# Side-chain replacements in an antibody Fv against a DUF2141 protein

The target is a DUF2141 domain-containing protein from Flavobacteriaceae. Its binding site consists mainly of β-strands, with adjoining loops, and mixes hydrophobic, polar and charged residues.

Target sequence: MKTRTLIFLLTVLVSFQTITAQKSKSNIAVTITNIDSADGTIKVGLYKQKENFLKQPYKALSIKAKKGKVHVVFENIQQGEYAISLYHDEDDNQKLNTIIGIPTEPYGTSNNAKGKFGPPKWEDAKFTLSDKNVEQSIQL

Starting Fv: VH: EVQLVQSGAEVKKPGASVKVSCKASGYTFNFFYIHWVRQAPGQGLEWIGGIHQYDDDTIYRRKFQGRVTMTADTSTSTVYMELSSLRSEDTAVYYCARENNQTFAYWGQGTLVTVSS VL: DVQVTQSPSSLSASVGDRVTITCRSSQSLKDFFGFNQLSWYLHKPGKAPQLLIYEGSKRASGVPDRFSGSGSGTDFTLTISSLQPEDFATYYCMQGLNMKYTFGQGTKVEIK

The predicted pose of the binder on its target:
């Protein structure tokens, strides 16, 4: 077994994996609109799989609230399907305030998806991230 | 590649003001807070405040409100921090940092500001 | 305001030692999504601070495996499993709940 052959194979494998990882990453830009109050922060969740939607985000961001609109970016995200859910935590209590299970604080979802008889569904909120950046405009 | 490059060292007298710059590159400037953090000699790190460059929206630590002003110039991708009414206690190395998800992963090289009478 | 307190303030250690540093918060740092808003930084004189750990336990890109973070809520620990010569520095925790940042007072790790 030749030592040169083994070293060459390891070098090729490392280079291939590095190139592949870089090609599969893009950004998700989020514009959040219709913000009525500058109180508190906006909490933004990025979800990767249907079974985790509205339960366990893959990544999250926060931004100080401002009347009108704000902008955030999820950088260097792997290709795949995603959804976004966000809410305006007006009192910064780390909770989505509700009355009888109905949110009392503003919230929004990717594609501006709405639930007819409950929370928004993954199928309506999902979008595909490929080799190009994605923009989402989400109204509160 | 994200880079933050700060202006050079400053020497000031008590009562003066200082304006430190932080030039950003390698990302979309308007989408991220730039924060300022300082370290006085023999002291720990201290957060001063931050600015989101979209509408120059600022968050200042209460200790610095009234003395600090942060601004941005989107045409040069540069953030400025101005600290007024300088005291000897303001002698420190001042860092800018880009925030992502309430974490500071990218930092400028630091700017020494010396306030001496 | 949320305050964070580190322990110890300083320690002496040898290359190869296991080092632990604690950070205690005056209130829970767990946000709505269940992420702990606590990060750890390494700082050497003349250098910018370097992010080591974010969200309590996640290692930043390019940070060696010997650095690990643990804990949740109010109590957090940074562990260096086998101290290296380049690890002699001052370490800071930072809380970031609601985008209002507070650093711990720092822990200086010195060569024994």
């Amino acid at each position: 077994m030749k030592t040169r052959t083994l070293i060459f194979l390891l070098t090729v494998l490392v280079s291939f994996q590095t190139i592949t990882a870089q090609k599969s990453k893009s950004n998700i830009a989020v514009t959040i609109t219709n913000i009525d109050s500058a109180d508190g922060t906006i909490k933004v969740g990025l979800y990767k799989q249907k079974e985790n939607f509205l339960k366990q985000p893959y990544k999250a961001l926060s931004i100080k609230a401002k009347k009108g609109k704000v902008h955030v970016v999820f950088e260097n995200i792997q290709q795949g399907e995603y959804a976004i859910s966000l809410y305006h935590d007006e009192d910064d209590n780390q909770k989505l305030n509700t009355i009888i299970g109905i949110p009392t604080e503003p919230y929004g979802t990717s594609n501006n998806a709405k639930g007819k008889f409950g929370p928004p569904k993954w199928e309506d909120a999902k979008f595909t991230l490929s080799d190009k950046n994605v923009e989402q405009s989400i109204q509160l | 590649e994200v880079q933050l490059v700060q202006s050079g060292a400053e020497v000031k007298k008590p009562g003066a003001s200082v304006k430190v710059s932080c030039k950003a590159s390698g990302y979309t400037f308007n989408f991220f807070y730039i924060h300022w953090v300082r370290q006085a000699p023999g002291q720990g790190l201290e957060w001063i405040g931050g600015i989101h460059q979209y509408d120059d929206d600022t968050i200042y630590r209460r200790k610095f409100q009234g003395r600090v002003t942060m601004t941005a110039d989107t045409s040069t991708s540069t953030v400025y921090m101005e600290l007024s009414s300088l005291r000897s206690e303001d002698t420190a190395v001042y860092y800018c940092a880009r925030e992502n998800n309430q974490t500071f992963a990218y930092w400028g090289q630091g700017t020494l500001v010396t306030v001496s009478s | 305001d949320v305050q964070v307190t580190q322990s110890p303030s300083s320690l002496s250690a040898s290359v190869g030692d296991r080092v632990t540093i604690t950070c205690r918060s005056s209130q829970s740092l767990k946000d709505f999504f269940g992420f702990n808003q606590l990060s750890w930084y390494l700082h050497k004189p003349g250098k910018a601070p370097q992010l080591l750990i974010y969200e309590g336990s996640k290692r930043a890109s390019g940070v060696p495996d010997r650095f690990s973070g643990s804990g949740s809520g109010t109590d957090f620990t940074l562990t260096i499993s086998s101290l290296q010569p380049e690890d002699f520095a001052t370490y800071y925790c930072m809380q970031g709940l609601n985008m209002k940042y507070t650093f711990g007072q720092g822990t200086k790790v010195e060569i024994k």

All structures and outcomes here are computed, with no affinity measurements behind them. Antibody residues carry the prefix H: (heavy chain) or L: (light chain), and target residues have none. Numbering is sequential along each chain. Each trial modifies the baseline, the best design so far, and is compared with it.

## Trial 1: H:I59E

H:Ile59, in CDR-H2, rests against Lys64. Replacing it with glutamate leaves predicted binding about the same, so isoleucine stays. The glutamate forms a salt bridge with Lys64, but H:His52 loses its hydrogen bond to the His71 backbone, which may offset the gain.

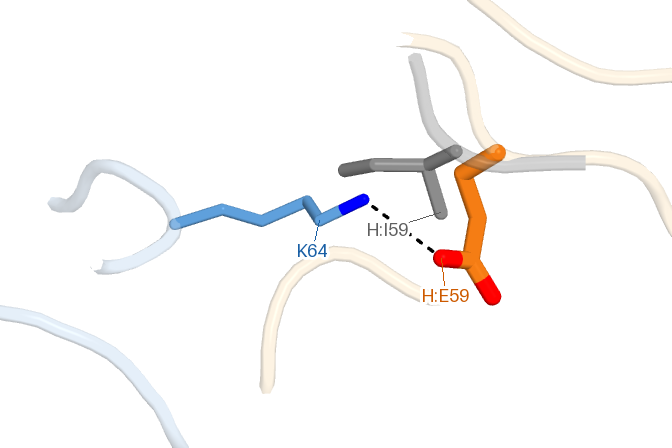
H:I59E beside Lys64, with the old side chain gray, the new one orange and the target blue. These views use one predicted model apiece and draw its polar contacts as dashes; a bond that most other predictions lack is treated as absent in the text.

## Trial 2: H:T58E

The neighboring H:Thr58 only grazes Lys64. With glutamate here, computed binding holds steady and the baseline stands. The new side chain has no stable target contact, which probably explains the tolerance, although H:Asp55 rearranges its contacts nearby.

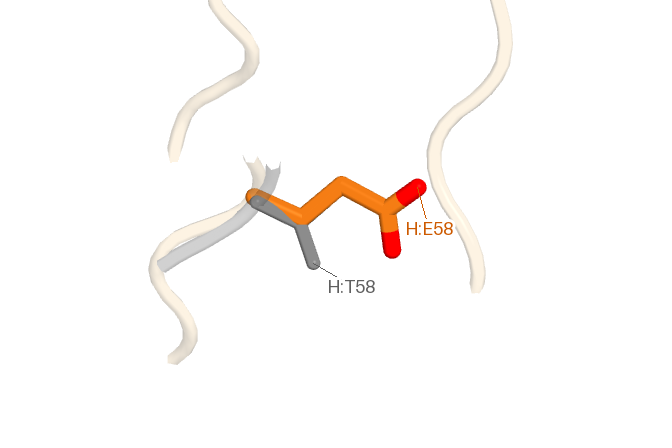
H:T58E, with no target residue near enough to draw.

## Trial 3: L:D31N

L:Asp31, in CDR-L1, has marginal contact with Gln94. The asparagine variant is a poorer predicted binder and is dropped. Its contact with Gln94 is equally marginal, so the contacts do not explain the result.

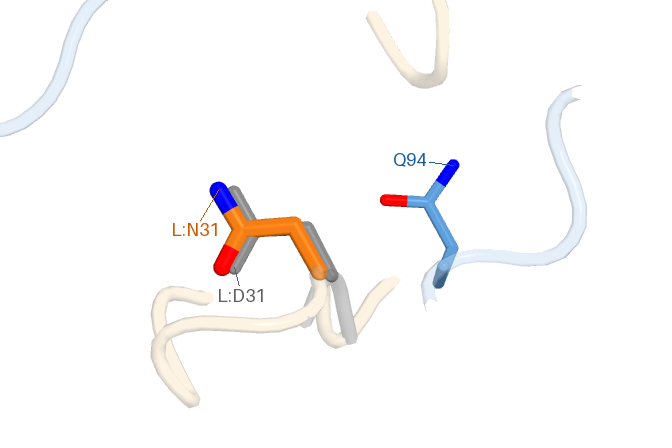
L:D31N next to Gln94.

## Trial 4: H:Y33P

In CDR-H1, H:Tyr33 lies against Ile63 and hydrogen-bonds to the Lys64 backbone. Proline is predicted to diminish binding, and tyrosine is retained. Proline keeps neither contact, and the hydrogen bonds from H:His52 to His71 and L:Asn98 to Lys43 also disappear. Losing the aromatic ring and hydroxyl is the likely cause, though proline may also distort the loop.

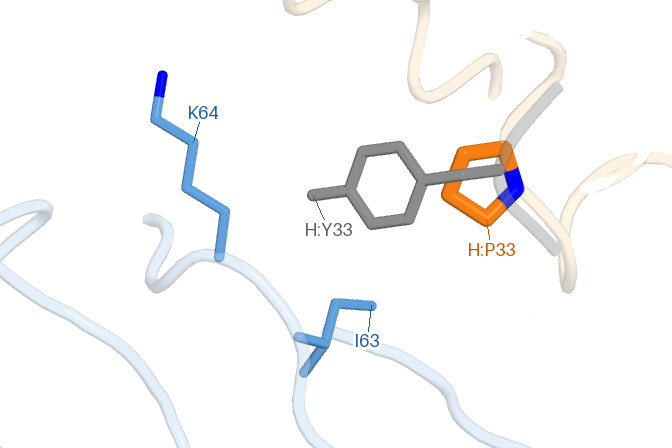
H:Y33P with Ile63 and Lys64.

## Trial 5: H:D57E

H:Asp57, in CDR-H2, forms a salt bridge with Lys64. Lengthening it to glutamate makes little difference to the modelled interaction and is not carried forward. Glutamate leans on Lys64 without the salt bridge, suggesting that this charge pair is dispensable.

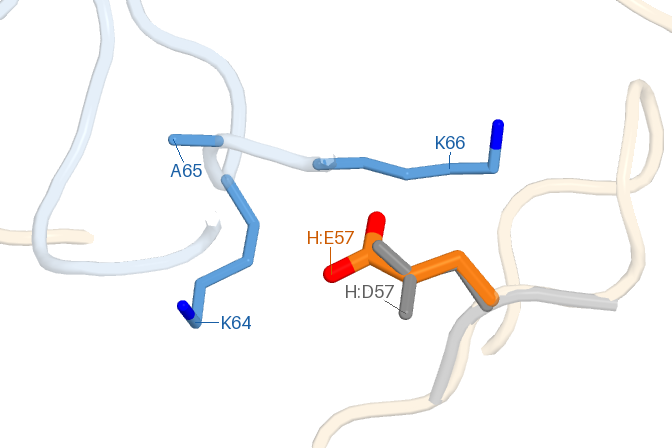
H:D57E near Lys64, Ala65 and Lys66.

## Trial 6: H:T58V

Valine, similar in shape but nonpolar, replaces H:Thr58, which brushes Lys64. Predicted binding is essentially unchanged, and threonine remains. Like glutamate, valine makes no lasting target contact, so this side chain seems to matter little.

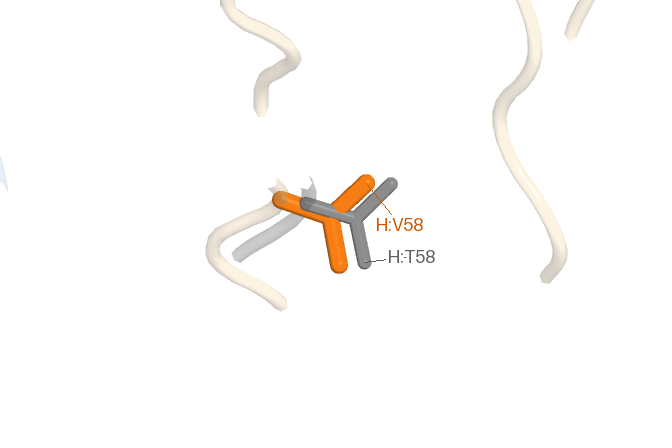
H:T58V, with no target residue in drawing range.

## Trial 7: L:K30L

L:Lys30, in CDR-L1, only just reaches Gln94. Leucine leaves computed binding level and is not adopted. It touches Gln94 just as lightly, and the positive charge appears unnecessary at this edge of the interface.

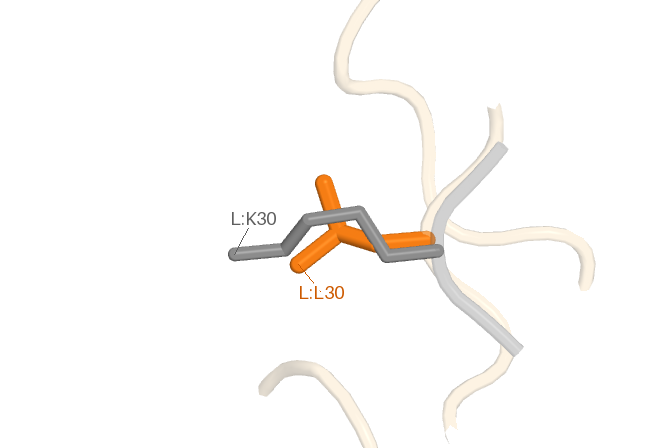
L:K30L, with no target residue close enough to show.

## Trial 8: H:Y54L

H:Tyr54, in CDR-H2, contacts Lys69 and His71 and hydrogen-bonds to the latter. The leucine variant is predicted to bind about as well, so the baseline holds. Leucine keeps only the packing against His71. Meanwhile H:Asp55 loses its Lys66 salt bridge but gains contact with Val70 and hydrogen bonds to Lys66 and His71, which may compensate.

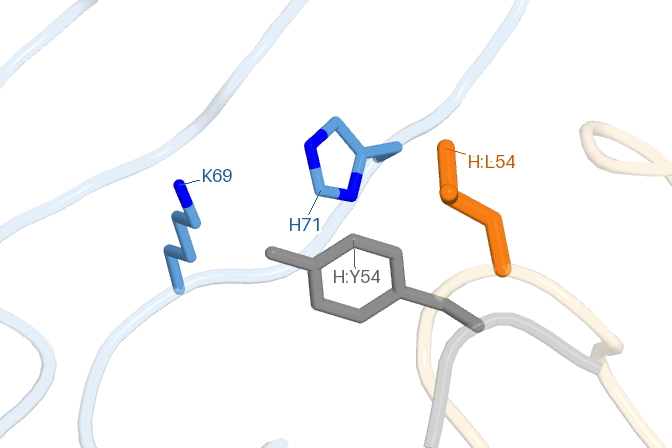
H:Y54L with Lys69 and His71.

## Trial 9: H:F31W

H:Phe31, in CDR-H1, sits against His71 and Val73. Tryptophan has no clear effect on predicted binding and is set aside. The larger ring keeps Val73 and exchanges His71 for Asn27 and Ala29, apparently an even trade.

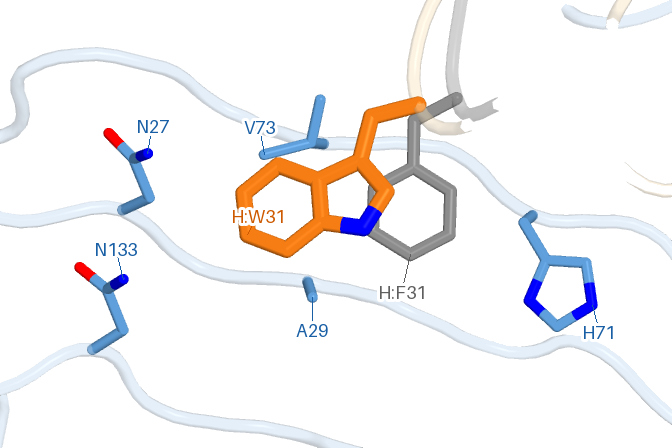
H:F31W among Asn27, Ala29, His71, Val73 and Asn133.

## Trial 10: H:D57N + H:N101A

Asparagine replaces H:Asp57, the salt-bridge partner of Lys64, and alanine replaces H:Asn101, which contacts Leu61 from CDR-H3. Together they are predicted to boost binding, and both enter the baseline.

H:Asn57 lies along Lys64 and hydrogen-bonds to its backbone, while H:Ala101 only skims Ala60 and Leu61. The H:Asp55 backbone also gains a hydrogen bond to Lys66. An amide, able to donate hydrogen bonds, may suit the target backbone better than a carboxylate, and alanine may avoid burying a polar group beside Leu61. Neither replacement is tested alone, so the credit cannot be divided.

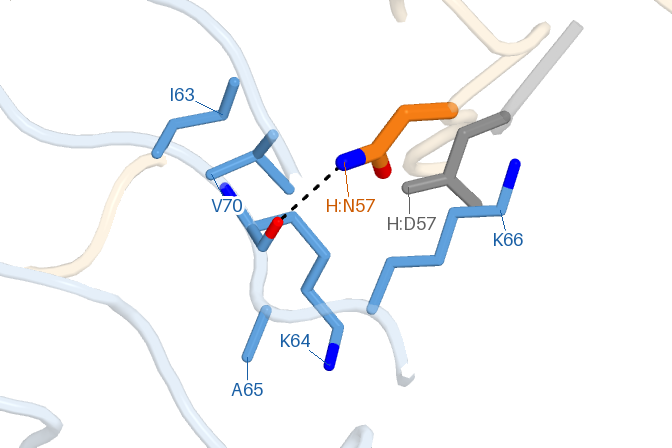
H:D57N with Ile63, Lys64, Ala65, Lys66 and Val70.

## Trial 11: H:Y27F

H:Tyr27, in CDR-H1, makes glancing contact with Glu75. Removing its hydroxyl leaves the modelled interaction much as it was, and tyrosine stays. Phenylalanine has no persistent target contact, implying that the original touch contributes little.

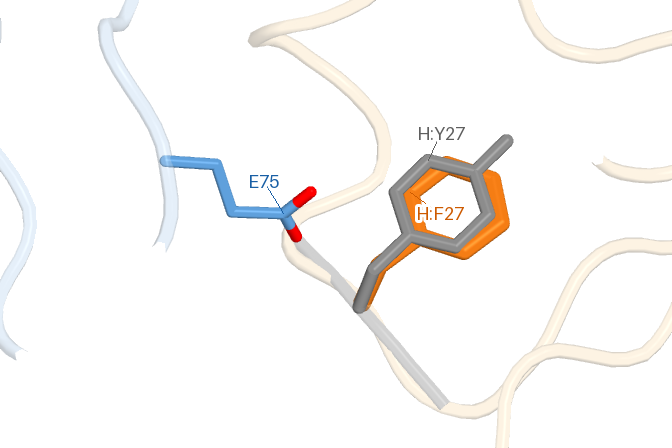
H:Y27F near Glu75.

## Trial 12: L:F35V

L:Phe35, in CDR-L1, covers Pro57, Lys59 and Ala60. Computed binding goes down with valine, and the replacement is discarded. Although hydrophobic, valine makes no stable contact with the target, probably because it is too short to reach this patch.

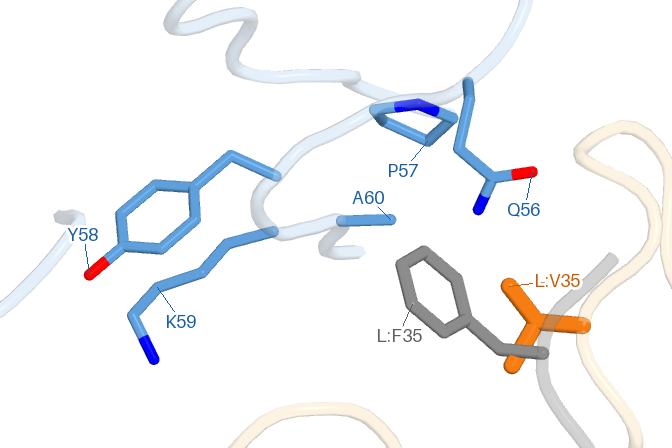
L:F35V with the target segment from Gln56 to Ala60.

## Trial 13: L:F33I

In the same loop, L:Phe33 nestles among Lys43, Val44, Gly45, Pro57 and Ala60. The isoleucine variant is predicted to bind more weakly, so phenylalanine is kept. Isoleucine holds only Pro57 and Ala60, and L:Phe32 moves toward the vacated surface, releasing Lys95 and Leu96. A flat ring plausibly fits over Gly45 better than a branched chain does.

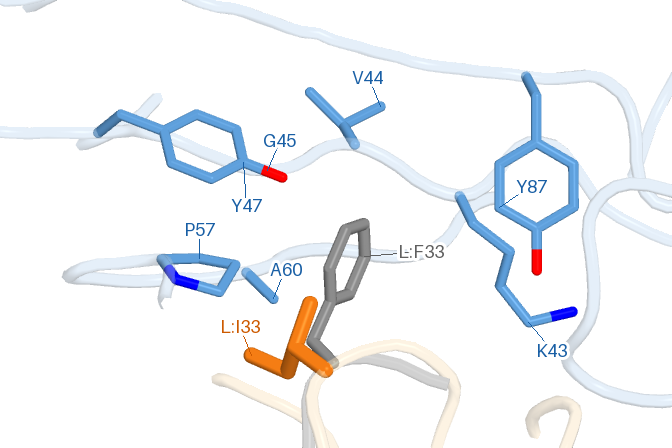
L:F33I amid Lys43, Val44, Gly45, Tyr47, Pro57, Ala60 and Tyr87.

## Trial 14: L:N98Y

L:Asn98, in CDR-L3, touches Asp92 and hydrogen-bonds to its backbone, as well as to Lys43 and Gln94. With tyrosine, the modelled interaction gets stronger, and this variant becomes the baseline.

Tyrosine gives up those hydrogen bonds and rests on Gln94. Elsewhere, L:Phe32 gains contact with Lys43, H:Tyr54 reaches Val70, and the H:Thr58 backbone hydrogen-bonds to Lys64. The added contacts may outweigh polar bonds that have to compete with water.

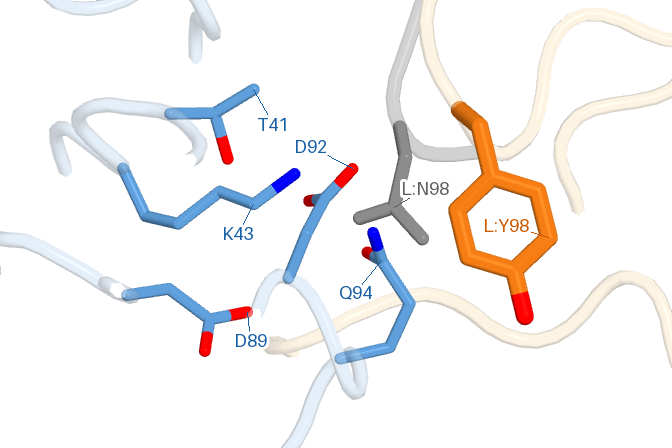
L:N98Y with Thr41, Lys43, Asp89, Asp92 and Gln94.

## Trial 15: H:F29Y

H:Phe29, in CDR-H1, has no sustained contact with the target. The tyrosine variant is a better predicted binder and is carried forward.

H:Tyr29 contacts Asn27, Ala29, Val73, Asn133 and Glu135, and hydrogen-bonds to Glu135. H:Phe31 extends to Ala29 and Val72, while CDR-H2 loses some packing and gains contact between H:His52 and His71. The hydroxyl probably favors a loop arrangement that lays the ring across the strands.

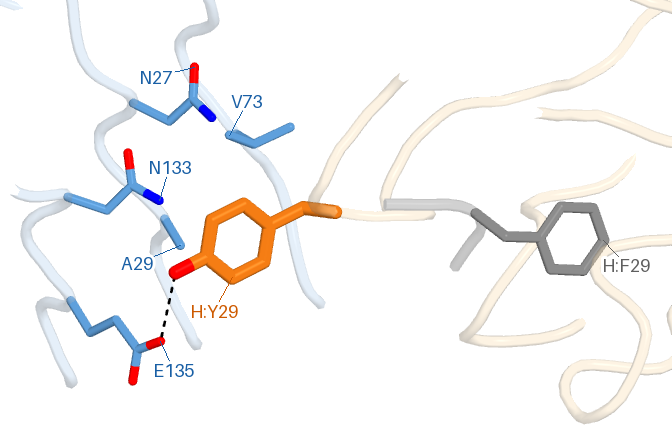
H:F29Y, with the old binder overlaid on the new pose, beside Asn27, Ala29, Val73, Asn133 and Glu135.

## The resulting design

The best design overall carries H:F29Y + H:D57N + H:N101A + L:N98Y. It is predicted to bind far more tightly than the starting Fv, and its interface is modelled with confidence.

Final Fv: VH: EVQLVQSGAEVKKPGASVKVSCKASGYTYNFFYIHWVRQAPGQGLEWIGGIHQYDDNTIYRRKFQGRVTMTADTSTSTVYMELSSLRSEDTAVYYCARENAQTFAYWGQGTLVTVSS VL: DVQVTQSPSSLSASVGDRVTITCRSSQSLKDFFGFNQLSWYLHKPGKAPQLLIYEGSKRASGVPDRFSGSGSGTDFTLTISSLQPEDFATYYCMQGLYMKYTFGQGTKVEIK

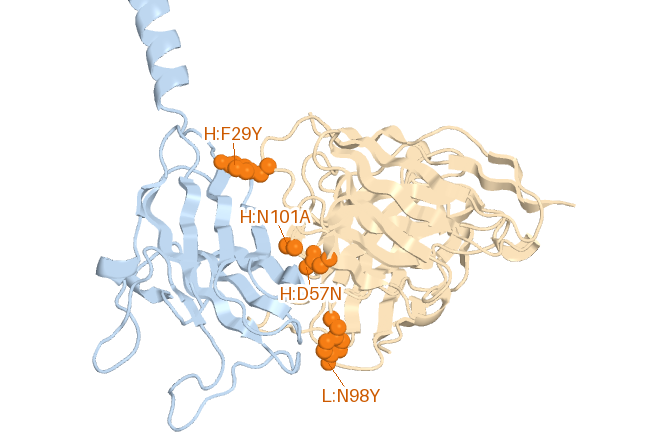
The whole final complex, with the target pale blue, the binder pale orange and side chains that differ from the start as orange spheres.

## What this target wants from a binder

The predictions favor aromatic side chains across the strand surface. On the light chain, L:Phe33 covers the area around Gly45, L:Phe35 meets Pro57 and Ala60, and L:Phe32 and L:Tyr98 engage the Gln94 loop. On the heavy chain, H:Tyr29 and H:Tyr33 combine ring packing with hydrogen bonds, to Glu135 and the Lys64 backbone respectively. A neutral amide at H:57 together with a small residue at H:101 is also favored. H:Arg98 pairs with Glu75 in both the starting and final models, but its importance is untested.

Positions H:27, H:31, H:54, H:58, H:59 and L:30 tolerate the replacements tried, and an extra salt bridge to Lys64 brings no predicted gain. The predictions argue against proline at H:33, smaller branched side chains at L:33 and L:35, and, for reasons the contacts leave open, asparagine at L:31.